Engineer: The target is "Transposase and inactivated derivatives, IS30 family", with this sequence: MNKFFDLDNRKKLQFLLSDGFSLTIIQKKLNITRSILYTELKRGLTAEEYQNRQYVKYSPVKAIVSEIKKYVGEDSWDVVKEACYEKRDL

The starting nanobody, numbered sequentially along its chain, is: QVQLVETGGGLVQAGGSLRLSCATSGFTFIILLAGWYRQAPGKERELVASIAIGGKTNYADSVKGRFTISRDNAKNTISLEMNSLKPDDTAVYYCNIIYLRRGVRENWGQGTQVTVSS

A model of the two together, with the target as the first chain:
């Protein structure tokens, strides 16, 4: 399900949202379901931004951080940051 | 793509022990969460144990106290020590990782058969 959203595809989503494409057109351009699109929007927006449909505020960085925290927990985020700092391949 | 290879499966008598190992290889990556899953014939694949990058573990109720998951970051291996094995533990065991490399990604091993005879 979440295998589609690597960094490149998140940047593409941000671009399409900023250019004002409808969610339906974005789905076609990215070849994803509406469910996948909404799940990603929730990752890249605050709850308030999502509720208010402020999709142009979608952030790829916020989305990947949110996804990482889902798997490692908030308490382990510093461990992830240290690991990323030590590796050059990010 | 990251490659996963499981070893350590086999046939063992009830009450015995096995140690599964999952070797990871490929380009540079960060394992966020690693786990062992199992699937018996006609059953859904179920989580057995998981271990996060910070060391937090989770276990299925059916294996608590009998199984131990560990990871060795220097060797990029994930291990499952299985003690007090029961016939109900018979399944194909799969290694799984959630890893970071240009996004969050997932990969699975090929599976290794564990058979516990009574």

Analyst: All structures and binding changes here are predictions, not measurements.

Engineer: In the binder's CDR1, Phe29 grazes the target's Lys87, and Leu33 rests on the target's Tyr71. Might the Phe29Ile/Leu33Phe mutant be expected to bind more poorly?

Analyst: Yes, poorer binding is expected. Ile29 still grazes Lys87, but Phe33 hardly reaches Tyr71. The ring may fit badly, though either mutation could be responsible.

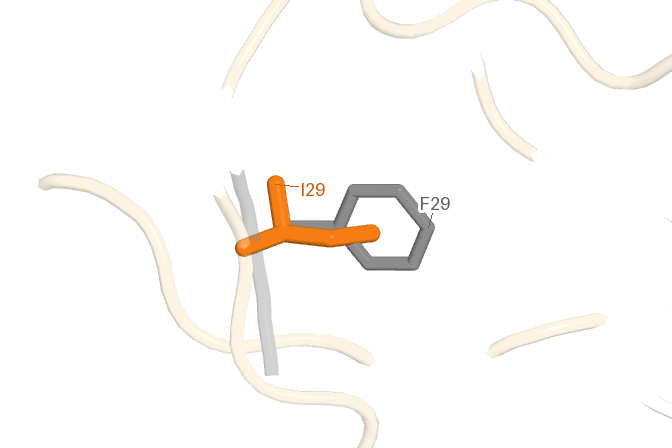
Phe29Ile, with no target residue near enough to draw; close-ups show old side chains gray, new ones orange and target residues blue. Only one of the repeated predictions is pictured each time, with dashes for its possible hydrogen bonds; the discussion ignores those that don't recur across predictions.

Engineer: What does Leu33Val, shortening that side chain against Tyr71, do to affinity?

Analyst: Predicted affinity barely moves. Val33 still packs on Tyr71, so a smaller aliphatic group seems sufficient. The binder's Arg102 also gains a backbone hydrogen bond with target Leu7 and a salt bridge with Asp8.

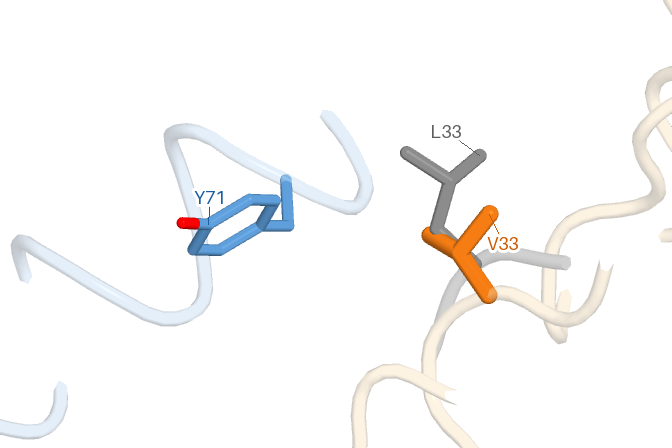
Leu33Val beside target Tyr71.

Engineer: In the binder's CDR3, Ile98 contacts Tyr71, and Val104 contacts both Tyr71 and target Glu67. Would you expect Ile98Ala/Val104Arg to destabilise the complex?

Analyst: Yes, severely: no reliable binding arrangement is predicted. Shrinking one hydrophobic side chain while making another long and charged probably disrupts the packing around Tyr71.

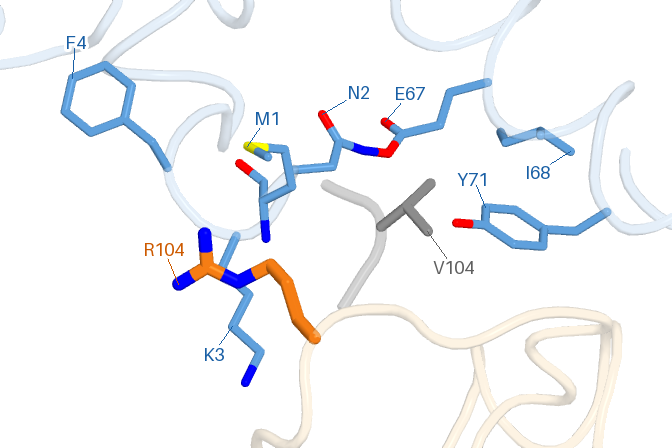
Val104Arg, overlaid on the reference pose, near target Glu67, Ile68 and Tyr71.

Engineer: The binder's CDR3 Arg101 brushes target Asp89. Does Arg101Lys/Val104Ile, which also enlarges the valine on Glu67 and Tyr71, reduce binding?

Analyst: No, predicted binding holds. Lys101 has no persistent contact, while Ile104 additionally reaches target Met1 and Ile68, without evident benefit.

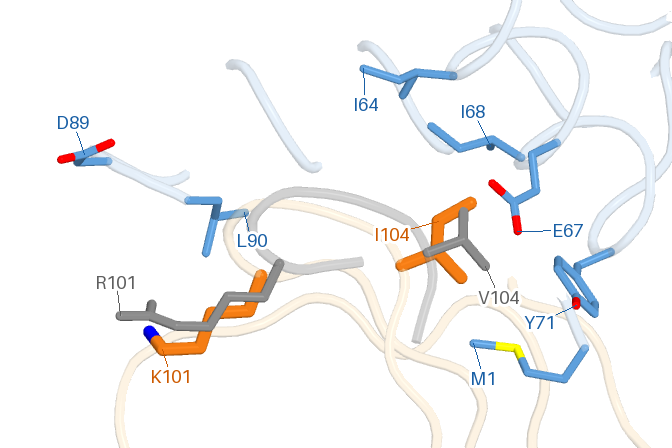
Arg101Lys/Val104Ile with target Met1, Glu67, Ile68, Tyr71 and Asp89.

Engineer: Would Ile98Val/Val104Thr, changing both CDR3 residues on Tyr71, bind better or worse than the reference, our best design so far?

Analyst: Neither; it should bind about the same. Both still pack on Tyr71, and Thr104 hydrogen-bonds to Glu67. Keeping compact, branched shapes probably preserves the fit.

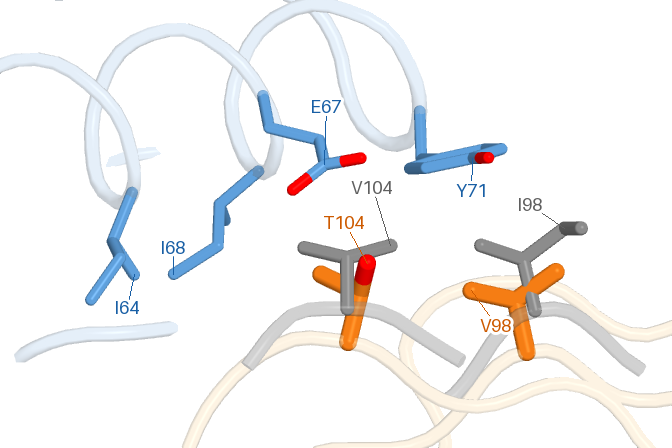
Ile98Val/Val104Thr with target Glu67 and Tyr71.

Engineer: The binder's CDR1 Thr28 lies against Lys87, and its CDR2 Ala52 skims Tyr71. Does Thr28Ser/Ala52Thr show enhanced affinity?

Analyst: Yes, predicted affinity is enhanced, and this becomes the reference. Ser28 only grazes Lys87, while Thr52 lightly touches target Tyr71, Val72 and Ser76, perhaps filling spare room.

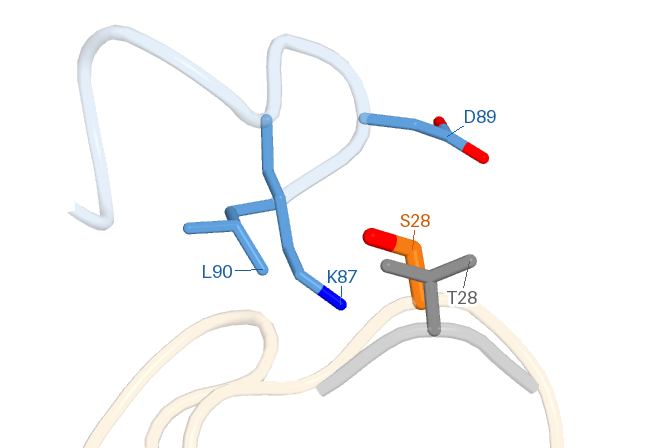
Thr28Ser near target Lys87, Asp89 and Leu90.

Engineer: Might Ser28Thr, reversing the mutation beside Lys87, be expected to weaken binding?

Analyst: No, binding should be similar. Thr28 packs on Lys87 again to little effect, suggesting that Thr52 supplied the earlier gain. The reference keeps Ser28.

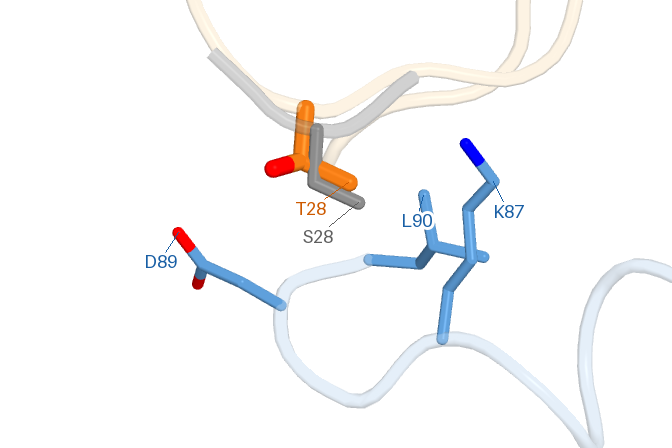
Ser28Thr near target Lys87, Asp89 and Leu90.

Engineer: The binder's CDR1 Leu32 sits against target Ile68, Val72 and Val80, while Leu33 now just skims Tyr71. What does Leu32Lys/Leu33Tyr do to affinity?

Analyst: It sharply reduces predicted affinity, leaving no credible pose. Burying lysine's charge among hydrophobic residues is probably costly, though the bulky tyrosine may contribute.

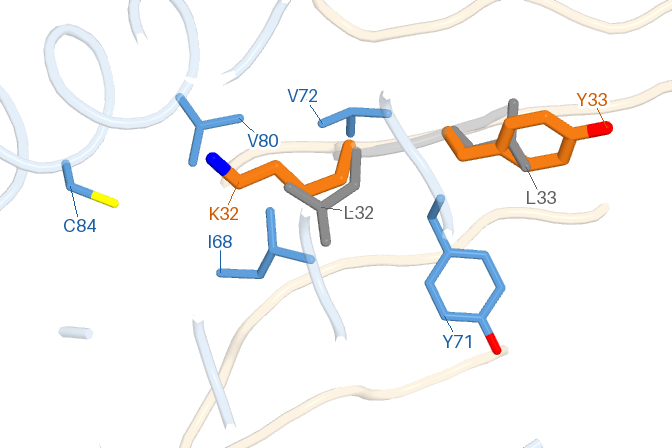
Leu32Lys/Leu33Tyr, overlaid on the reference pose, with target Ile68, Tyr71, Val72 and Val80.

Engineer: The binder's CDR3 Arg105, initially salt-bridged to target Asp6, now only brushes Met1. Would you expect Arg105Val to destabilise the complex?

Analyst: Yes, the complex is likely destabilised. Val105 makes no lasting contact, and Phe29 loses a backbone hydrogen bond to Lys87. Valine may be too short to reach the target.

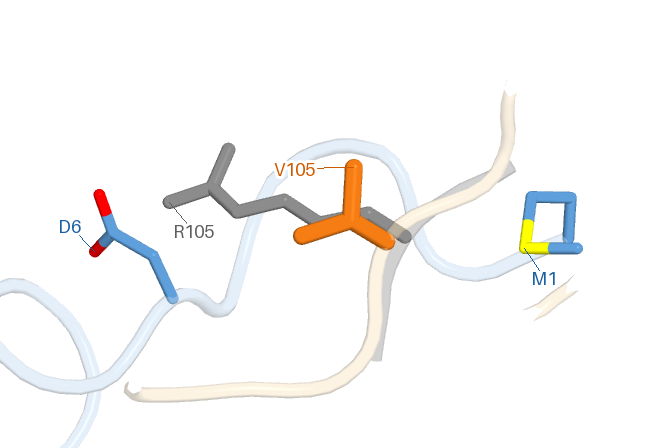
Arg105Val near target Met1 and Asp6.

Engineer: Leu32 contacts Ile68, Val72 and Val80, and Thr52 grazes Tyr71, Val72 and Ser76. Does Leu32Phe/Thr52Asp reduce binding?

Analyst: No, it increases predicted binding, and both mutations enter the reference. Phe32 packs on target Ile68, Val80 and Cys84. Asp52 rests on Val72 and hydrogen-bonds to Ser76 and the target's Gly73 backbone, while binder Gly54 also bonds to Ser76. The ring plausibly fills the hydrophobic patch while aspartate secures its polar edge.

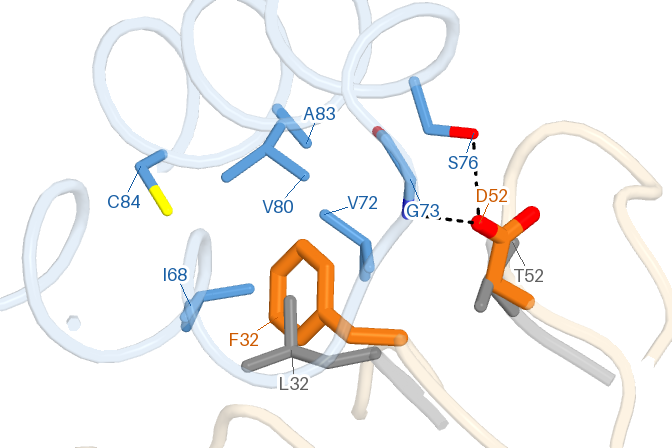
Leu32Phe/Thr52Asp with target Ile68, Val72, Gly73, Ser76, Val80 and Cys84.

Engineer: Leu33 and Ile98 both pack on Tyr71 here. Would Leu33Asp/Ile98Leu bind better or worse than the reference?

Analyst: Far worse, by prediction, with no dependable pose. A carboxylate against the aromatic ring is the likelier culprit, but the mutations aren't separated.

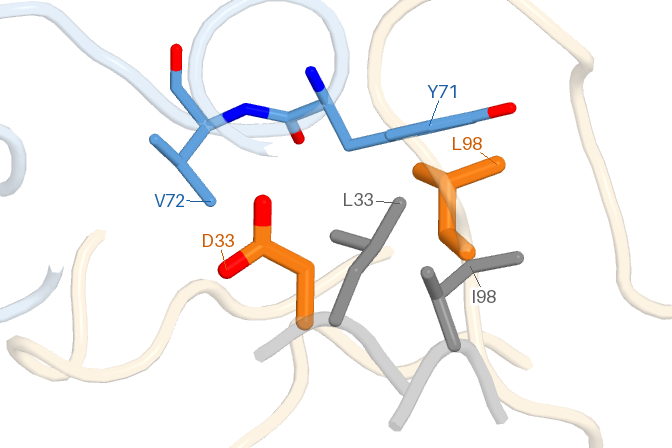
Leu33Asp/Ile98Leu, overlaid on the reference pose, with target Tyr71 and Val72.

Engineer: The binder's CDR3 Gly103 shares a backbone hydrogen bond with target Leu90. Does Leu33Pro/Gly103Thr, also replacing the leucine on Tyr71, enhance affinity?

Analyst: No, predicted affinity is greatly diminished, and the pose is uncertain. Introducing proline and removing glycine both restrict the backbone, so either could distort its loop.

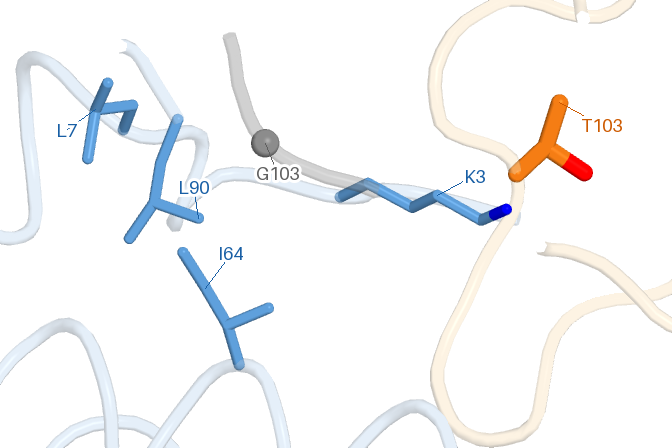
Gly103Thr, overlaid on the reference pose, near target Leu7, Ile64 and Leu90.

Engineer: Asp52 touches Val72 and bonds to Gly73 and Ser76. Might Asp52Leu be expected to bind more poorly?

Analyst: Yes, much poorer binding is expected. Leu52 keeps the Val72 contact but cannot make those hydrogen bonds, and Gly54 loses its bond too. Hydrophobic packing alone seems insufficient here.

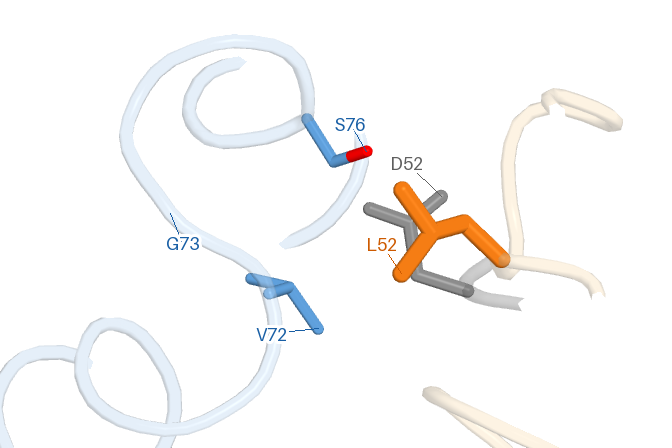
Asp52Leu with target Val72, Gly73 and Ser76.

Engineer: Val104 now lies against Glu67 and Ile68. What does Val104Tyr do to affinity?

Analyst: It greatly reduces predicted affinity. Tyr104 contacts Met1 and Tyr71 instead, and Arg102 and Gly103 lose their backbone bonds to Leu90. The ring probably outgrows a space that accepted isoleucine and threonine.

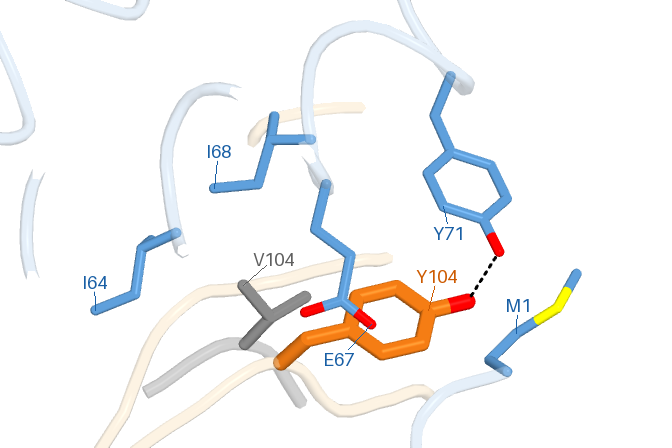
Val104Tyr with target Met1, Glu67, Ile68 and Tyr71.

Engineer: Arg101 now just grazes Leu90. Would you expect Arg101Glu to destabilise the complex?

Analyst: No, the complex is likely stabilised, making this the reference. Glu101 has no stable contact, so the effect looks indirect. Ser28 gains hydrogen bonds to Lys87 and Asp89, and binder Leu100 reaches target Ile64, although the backbone bonds to Leu90 disappear.

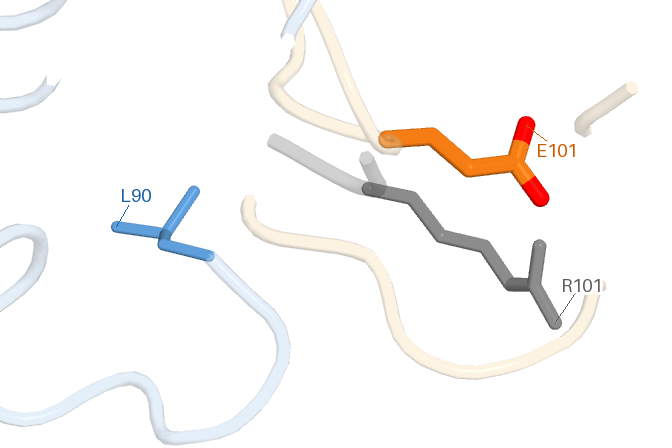
Arg101Glu near target Leu90.

Engineer: Phe32 covers Ile68, Val80 and Cys84. Does Phe32Leu reduce binding?

Analyst: Yes, it reduces predicted binding. Leu32 trades Cys84 for Val72, and Ser28 loses its bonds to Lys87. The larger ring apparently seats CDR1 better, so it stays.

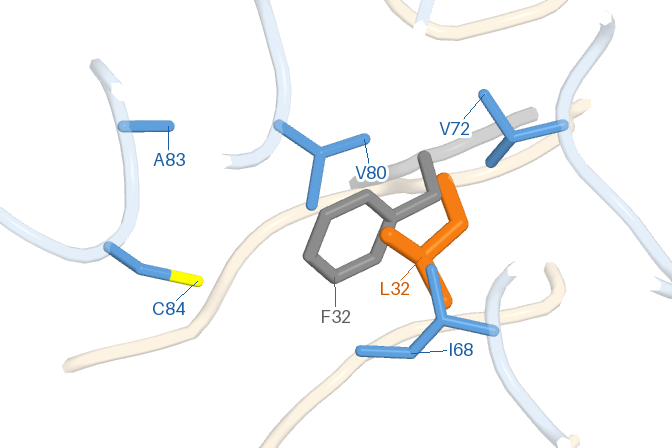
Phe32Leu with target Ile68, Val72, Val80 and Cys84.

Engineer: Arg105 still only brushes Met1. Would Arg105Tyr bind better or worse than the reference?

Analyst: It should bind better, and it is carried forward. Tyr105 merely grazes Asp6, Phe32 gains target Ala83, and Asp52 loses its Gly73 bond. These contacts don't clearly explain the gain, but positive charge seems unnecessary here.

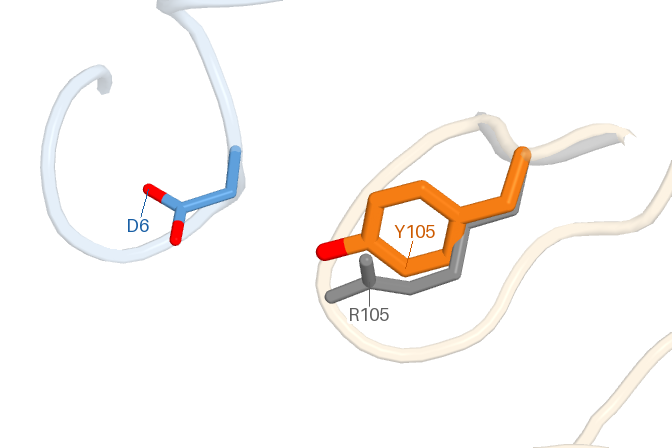
Arg105Tyr near target Asp6.

Engineer: Asp52 retains its Val72 contact and Ser76 bond. Does Asp52Asn show enhanced affinity?

Analyst: No, predicted affinity falls steeply. Asn52 still bonds to Ser76 but leaves Val72, while the Ser28–Asp89 and Leu100–Lys87 contacts vanish. The two side chains are similar in size, so the charged carboxylate probably matters.

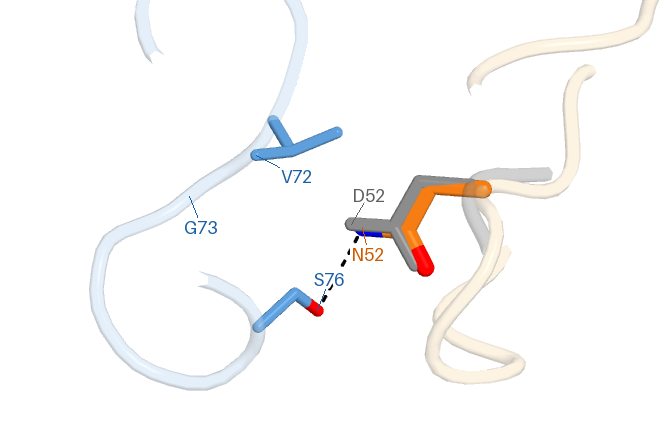
Asp52Asn with target Val72, Gly73 and Ser76.

Engineer: Phe32 now spans Ile68, Val80, Ala83 and Cys84. With Tyr105 present, might Phe32Leu be expected to bind more poorly?

Analyst: Yes, much poorer binding is expected. Leu32 picks up Val72 but misses Ala83 and Cys84, and Ser28 again loses its Lys87 bonds. Leucine seems too small to span this patch.

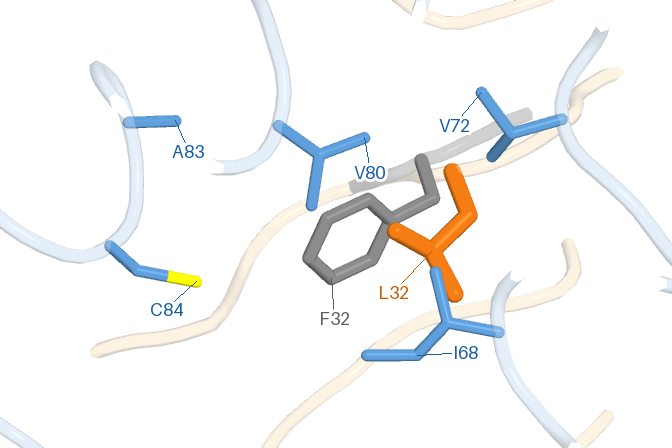
Phe32Leu with target Ile68, Val72, Val80, Ala83 and Cys84.

Engineer: Which design comes out best overall?

Analyst: The one carrying Thr28Ser/Leu32Phe/Ala52Asp/Arg101Glu/Arg105Tyr. It has a confidently modelled interface and is predicted to bind far better than the start: QVQLVETGGGLVQAGGSLRLSCATSGFSFIIFLAGWYRQAPGKERELVASIDIGGKTNYADSVKGRFTISRDNAKNTISLEMNSLKPDDTAVYYCNIIYLERGVYENWGQGTQVTVSS

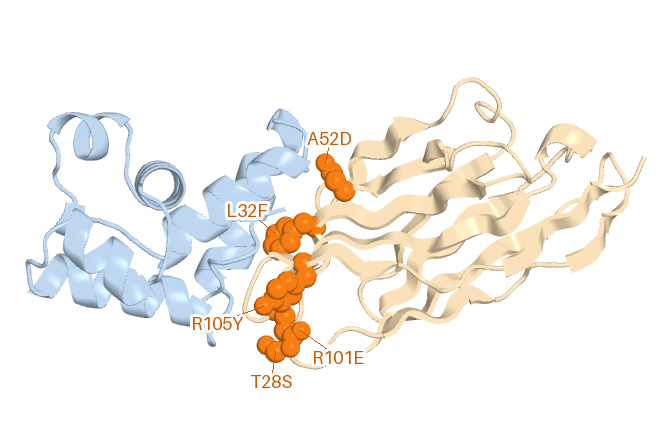
The final complex, target pale blue and binder pale orange, with side chains that differ from the start as orange spheres.

Engineer: What does this target want from a binder?

Analyst: The predictions favor hydrophobic packing on its helices, edged by hydrogen bonds. The clearest preferences are binder Phe32, on target Ile68, Val80, Ala83 and Cys84, and binder Asp52, on Val72 and Ser76. Compact side chains suit binder positions 33, 98 and 104, around target Glu67, Ile68 and Tyr71.

In the final model, binder Ile30, Ile53 and Leu100 extend the packing, Ser28 bonds to target Lys87 and Asp89, and Arg102 pairs with target Asp8. Glu101 and Tyr105 are favored despite little direct contact.

The predictions argue against leucine at 32, leucine or asparagine at 52, tyrosine at 104 and valine at 105. Charges at 32, 33 or 104, rings or proline at 33, and replacing Gly103 also look risky, though that evidence comes only from paired mutations.